How can a small protein recognize a surface where tyrosine rings and a leucine lie among charged side chains? Nonpolar groups favor burial, while charges give up their water only at a cost. This is the problem posed by a site on a YdeI/OmpD-associated family protein from Flavobacteriaceae.

Target sequence: MPEELNRILNSNKELNTSFKALIPGKRHEYCEYISEAKREATKLKRLEKITPMIIKGVGLYDKYKNC

Starting minibinder, 93 residues: SNNYDIDDIDDMAFFLKKILRNIKKNPKNAEHQAKEFKKPVKVALKSGKKKLKQAGGDDDEIKEKIKDAKKLLKDVDKVIKKAKRLAKEAAAS

Modelled complex:
Amino acid sequence: MPEELNRILNSNKELNTSFKALIPGKRHEYCEYISEAKREATKLKRLEKITPMIIKGVGLYDKYKNC
Amino acid sequence: SNNYDIDDIDDMAFFLKKILRNIKKNPKNAEHQAKEFKKPVKVALKSGKKKLKQAGGDDDEIKEKIKDAKKLLKDVDKVIKKAKRLAKEAAAS
């Protein structure tokens, strides 16, 4: 669990609930996406992008499902 | 809906890395995924070119994203070629 993601989940109950409701594979996708970024600024930008996706209960790659 | 734009290039590049990670395990699937992925990348690139034109051609952030999208499209073609070669080799075994 990336520290930056864990911090945001701990401070936002709705986001934490939505994240925990994801299947393990989708949770892993998000963790890997955040961890892959080297710079904190990039991690924060990625966190901002995925927040509404997590709330919707979708995985990072769901928009590429037919690929 | 399938409404891709230039700001999707960051996670698109990451999705291509995922395809590449599995290319040896299932090269036929990797070929199919990469071929289908070309269209989303092309749509995102077109979106970026449109945004740059609307900004008067002088937006360094959009120019950099377009450069990244063009590189991604070339990388998708390389992955397709590699997957085709590996699928052919696997069928010959």

All structures and binding outcomes here are predictions from a modeled interface, not measurements.

At the start, the binder's opening loop meets target Lys49, Lys63 and Tyr64. Its first helix lies across target Tyr33, Tyr61 and Tyr64 amid salt bridges, and its second helix reaches target Tyr64 and Cys67.

## Methionine 12 to leucine

The variant with methionine 12 to leucine is predicted to be a far weaker binder than the starting design. Met12, in the binder's first helix, rests against target Tyr64. With leucine, no reliable bound arrangement emerges, so contacts cannot explain the loss. Methionine stays.

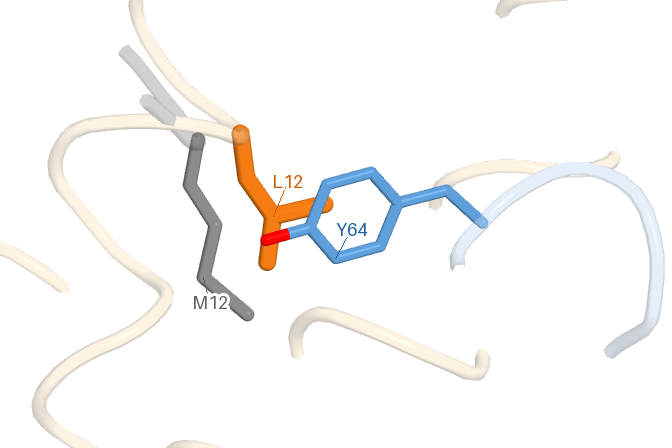
Methionine 12 to leucine beside target Tyr64, with the old side chain gray, the new one orange and the target blue. Each close-up shows one of several predicted models, with close polar atoms joined by dashes; the text goes by what most predictions agree on, which may be fewer bonds.

## Aspartate 11 to isoleucine

Here aspartate 11 to isoleucine greatly raises predicted binding. The first-helix aspartate touches target Tyr33, forms salt bridges with Lys49 and Lys63, and hydrogen-bonds to Tyr64. Isoleucine instead nestles against target Tyr33, Leu60 and Tyr61, while binder Asn3 gains a backbone hydrogen bond to target Lys63. Covering this nonpolar patch probably repays the lost polar bonds. The variant becomes the best design so far.

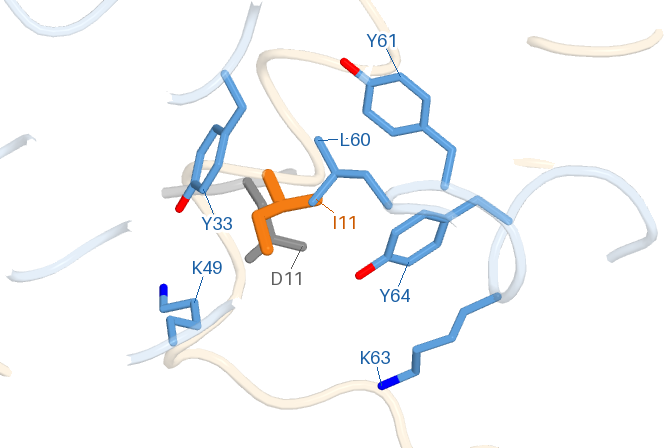
Aspartate 11 to isoleucine among target Tyr33, Lys49, Leu60, Tyr61, Lys63 and Tyr64.

## Arginine 21 to asparagine

With arginine 21 to asparagine, the binder's modeled hold is essentially unchanged. This first-helix position loses its salt bridge to target Glu32 and finds no lasting replacement, suggesting that the pair contributes little. Arginine is retained.

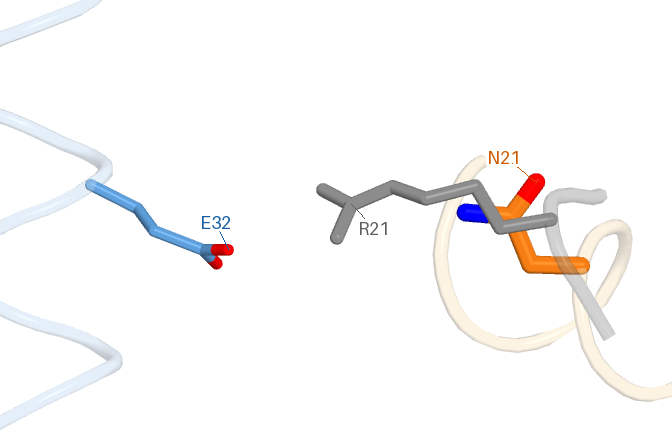
Arginine 21 to asparagine near target Glu32.

## Phenylalanine 37 to methionine

Changing phenylalanine 37 to methionine makes the predicted hold much looser. The ring projects from the binder's second helix onto target Tyr64, whereas methionine makes no persistent contact. A salt bridge from binder Asp8 to target Lys49 also disappears. A flexible chain apparently cannot replace the aromatic face, and phenylalanine remains.

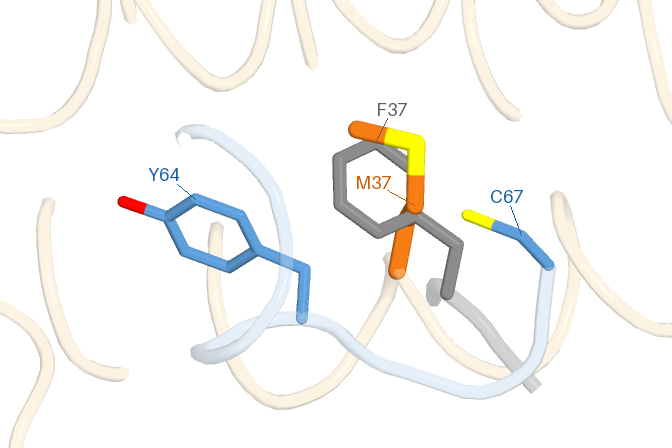
Phenylalanine 37 to methionine near target Tyr64 and Cys67.

## Isoleucine 11 to threonine

Isoleucine 11 to threonine is expected to bind more loosely than the best design so far. Threonine keeps target Tyr33, touches Lys49 and hydrogen-bonds to Tyr64, but gives up Leu60 and Tyr61. As with aspartate, polar bonding here seems worth less than nonpolar packing. Isoleucine stays.

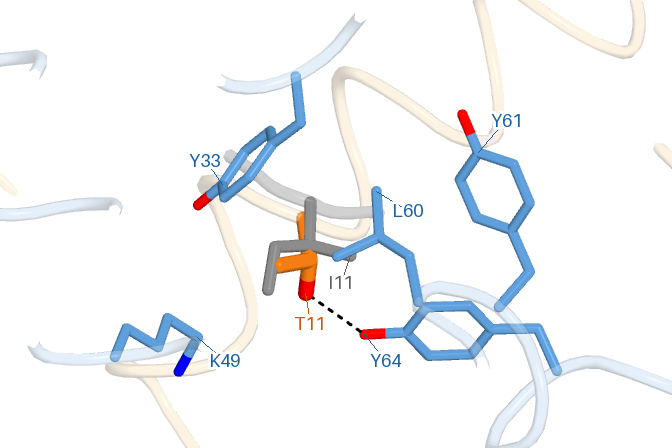
Isoleucine 11 to threonine among target Tyr33, Lys49, Leu60, Tyr61 and Tyr64.

## Glutamate 36 to aspartate

Mutating the binder's glutamate 36 to aspartate gives a weaker predicted binder. Both acids touch target Cys67 from the second helix, and binder Ile11 even gains contact with target Tyr64. These contacts do not account for the decline, and the mutation is dropped.

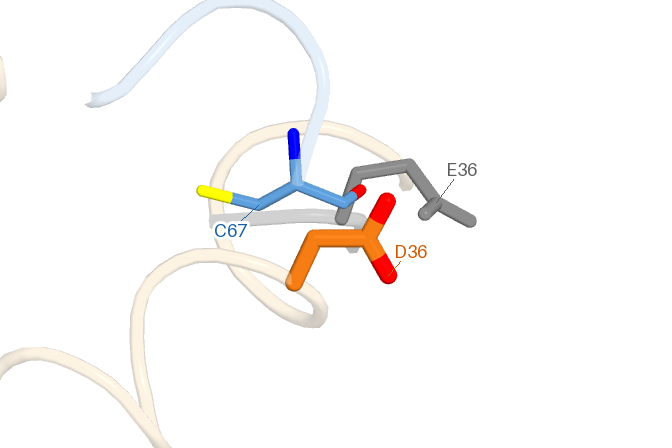
Binder glutamate 36 to aspartate beside target Cys67.

## Glutamate 36 to histidine

At the same position, glutamate 36 to histidine raises computed binding. Histidine preserves the contact with target Cys67 and adds a hydrogen bond to its backbone. Binder Asp8 and Ile11 also engage target Tyr64, although some contacts lapse elsewhere. The new bond may help secure the end of the target chain. This mutation is carried forward with Ile11.

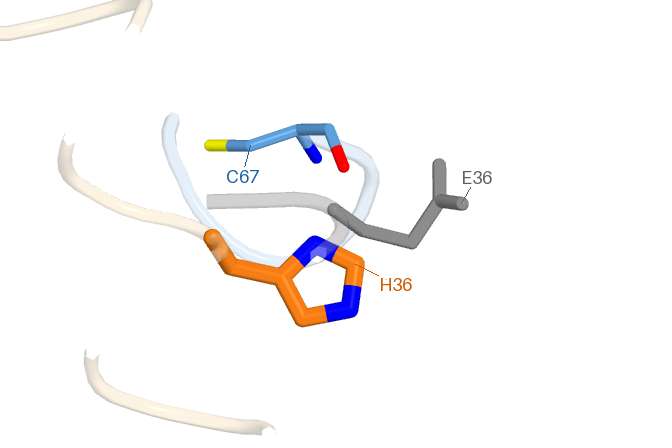
Binder glutamate 36 to histidine beside target Cys67.

## Histidine 36 to tryptophan

With histidine 36 to tryptophan, the predicted hold loosens. The larger ring touches target Lys65 as well as Cys67 but forfeits the backbone hydrogen bond, and binder Asp7 loses its bond to target Lys49. Extra bulk appears a poor exchange for these directed interactions, so histidine is kept.

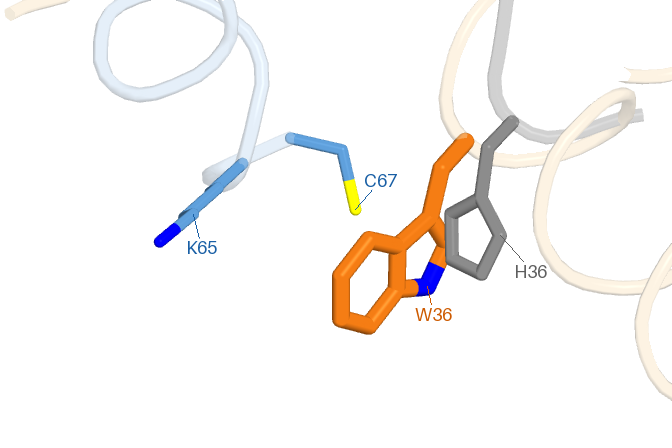
Histidine 36 to tryptophan near target Lys65 and Cys67.

## Aspartate 8 to phenylalanine

The effect of aspartate 8 to phenylalanine is a far looser modeled hold. From the opening loop, aspartate pairs with target Lys63 and both touches and hydrogen-bonds to Tyr64. Phenylalanine meets only target Lys49, and the binder shifts on the surface, with its Ile11 leaving target Tyr64. The aspartate, which is retained, may help position the binder.

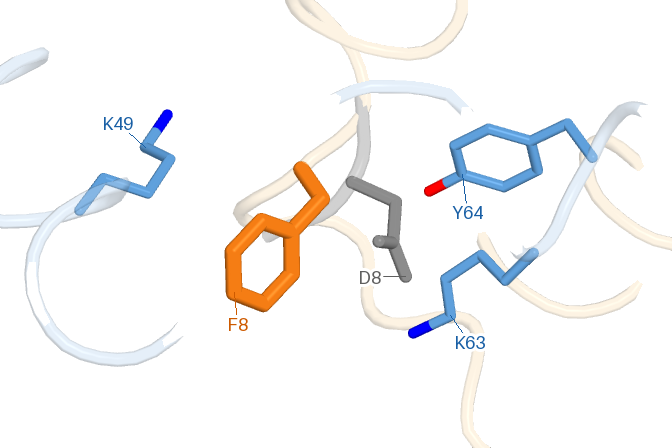
Aspartate 8 to phenylalanine near target Lys49, Lys63 and Tyr64.

## Isoleucine 11 to leucine

Isoleucine 11 to leucine is predicted to bind less tightly than the best design so far. In this setting both isomers touch target Tyr33, Lys49, Leu60 and Tyr64, so their partners alone offer no explanation. Among nearby changes, binder Asp8 loses its contacts with target Tyr64, hinting that branching affects how neighbors settle. Isoleucine remains.

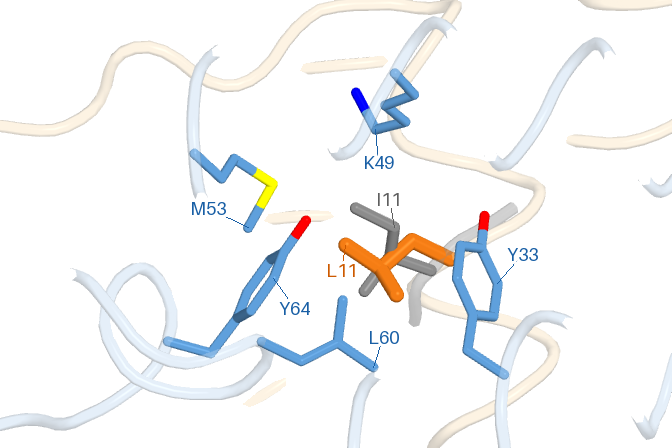
Isoleucine 11 to leucine among target Tyr33, Lys49, Met53, Leu60 and Tyr64.

## Phenylalanine 37 to alanine

The variant with phenylalanine 37 to alanine is computed to be a much weaker binder. A methyl group fails to maintain the ring's contact with target Tyr64, and binder Phe14 and Phe15 both leave target Leu60. Together with the methionine result, this suggests that the ring itself matters. It is kept.

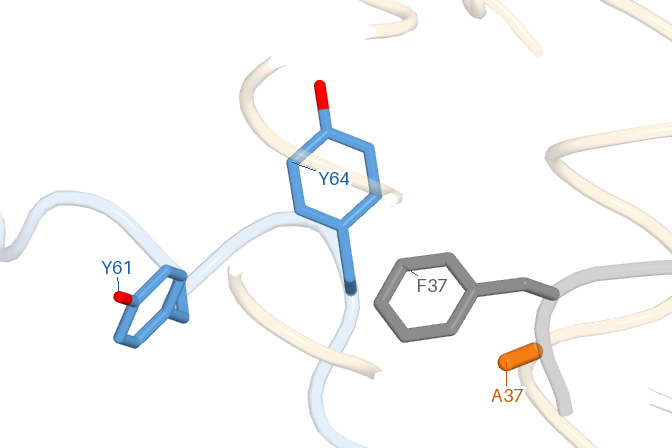
Phenylalanine 37 to alanine near target Tyr61 and Tyr64.

## Phenylalanine 14 to methionine

Here phenylalanine 14 to methionine raises predicted binding. Both first-helix side chains lie against target Glu32, Tyr33 and Glu36, but methionine trades Leu60 for Tyr61. Binder Asp8 and Asp10 gain salt bridges to target Lys49, while Asp8 lets go of target Tyr64. A flexible chain may fit this mixed surface better than a rigid ring. Met14 joins the best design so far.

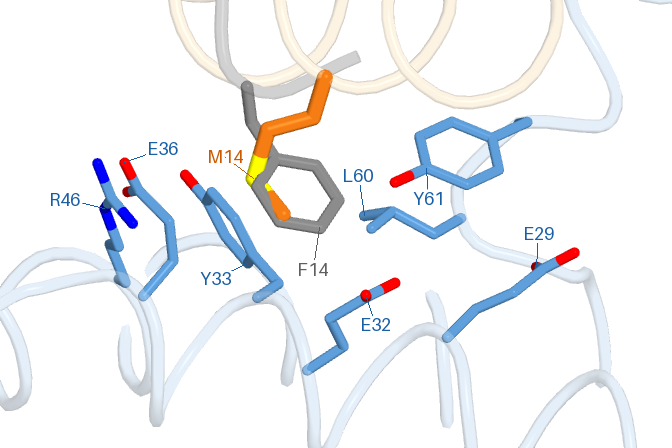
Phenylalanine 14 to methionine among target residues including Glu32, Tyr33, Glu36, Leu60 and Tyr61.

## Arginine 21 to threonine

With arginine 21 to threonine, the expected hold stays about the same. The salt bridge to target Glu32 again vanishes, and threonine finds no stable partner. Binder Lys18 switches from target Glu29 to Glu32, perhaps compensating. The mutation is not adopted.

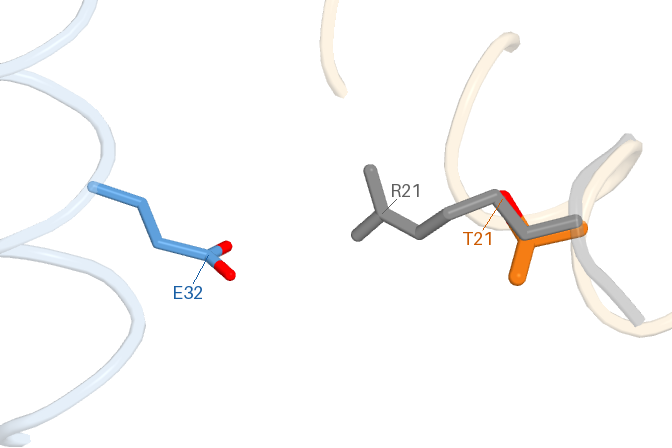
Arginine 21 to threonine near target Glu32.

## Lysine 18 to glutamine

Changing lysine 18 to glutamine leaves the modeled hold neither tighter nor looser. Both touch target Tyr61 from the first helix. Glutamine removes an attraction to target Glu29 but also a repulsion from Lys65, and the two may cancel. Lysine stays.

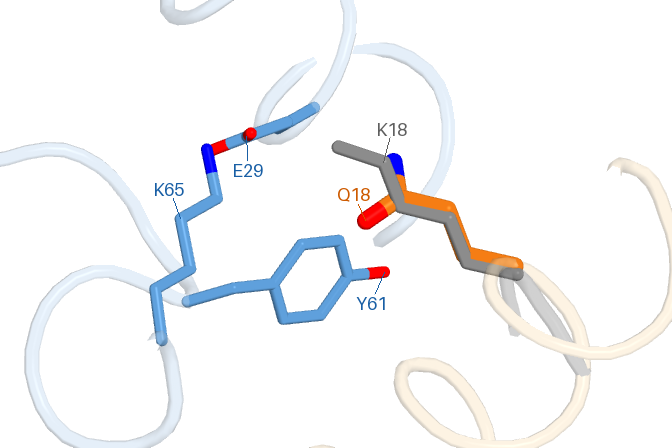
Lysine 18 to glutamine near target Glu29, Tyr61 and Lys65.

## Tyrosine 4 to phenylalanine

Tyrosine 4 to phenylalanine is predicted to bind on par with the best design so far. This loop residue still lies against target Lys63 and Tyr64 but loses its hydrogen bond to the Lys63 backbone. The hydroxyl seems dispensable, though tyrosine is retained.

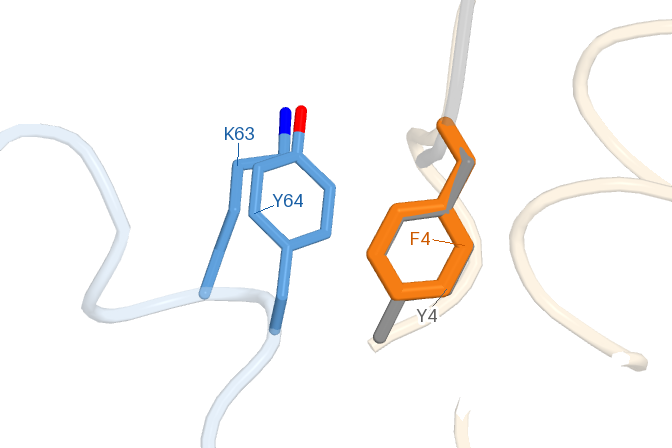
Tyrosine 4 to phenylalanine beside target Lys63 and Tyr64.

## Asparagine 3 to aspartate

The variant with asparagine 3 to aspartate is modeled as an about equally effective binder. Either loop residue bonds to target Lys63 through its own backbone, which probably explains the tolerance. Binder Asp8 loses its salt bridge to that lysine without evident cost. Asparagine stays.

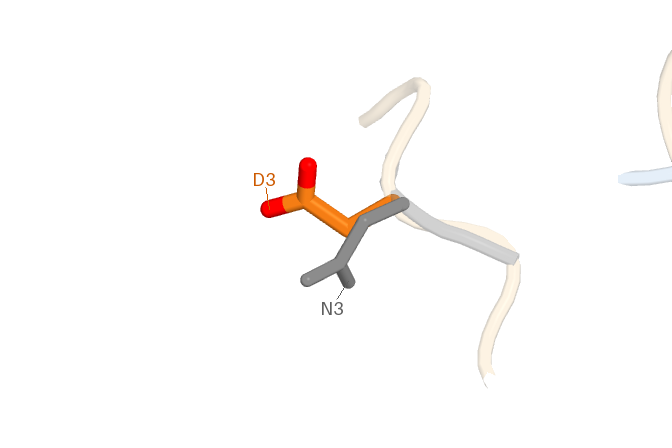
Asparagine 3 to aspartate, with no target residue near enough to be drawn.

## The resulting design

The best design overall combines aspartate 11 to isoleucine, glutamate 36 to histidine and phenylalanine 14 to methionine. It is predicted to bind far better than the start, with a confidently modeled interface.

Final sequence: SNNYDIDDIDIMAMFLKKILRNIKKNPKNAEHQAKHFKKPVKVALKSGKKKLKQAGGDDDEIKEKIKDAKKLLKDVDKVIKKAKRLAKEAAAS

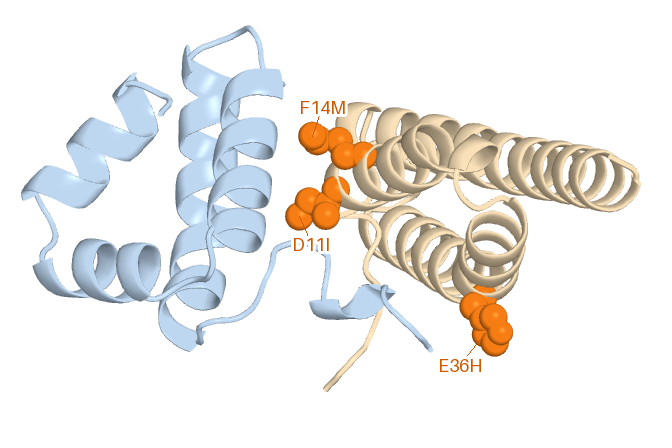
The final complex, with the target pale blue, the binder pale orange and the mutated side chains as orange spheres.

The predictions favor well-fitted nonpolar packing over target Tyr33, Leu60, Tyr61 and Tyr64. On the binder, that means isoleucine at 11 rather than leucine or a polar residue, methionine at 12 and 14, and phenylalanine at 37. They also favor aspartate over phenylalanine at 8. At binder position 36 they prefer histidine to either acid or tryptophan, although its contact with target Cys67 does not persist in the final model.

Binder positions 3, 4, 18 and 21 tolerate the mutations tried, while Asp7, Asp10 and Phe15 contact the target but remain untested. The mutations most to be avoided, by prediction, are leucine at 12, phenylalanine at 8 and loss of the ring at 37, each of which replaces a side chain lying against target Tyr64.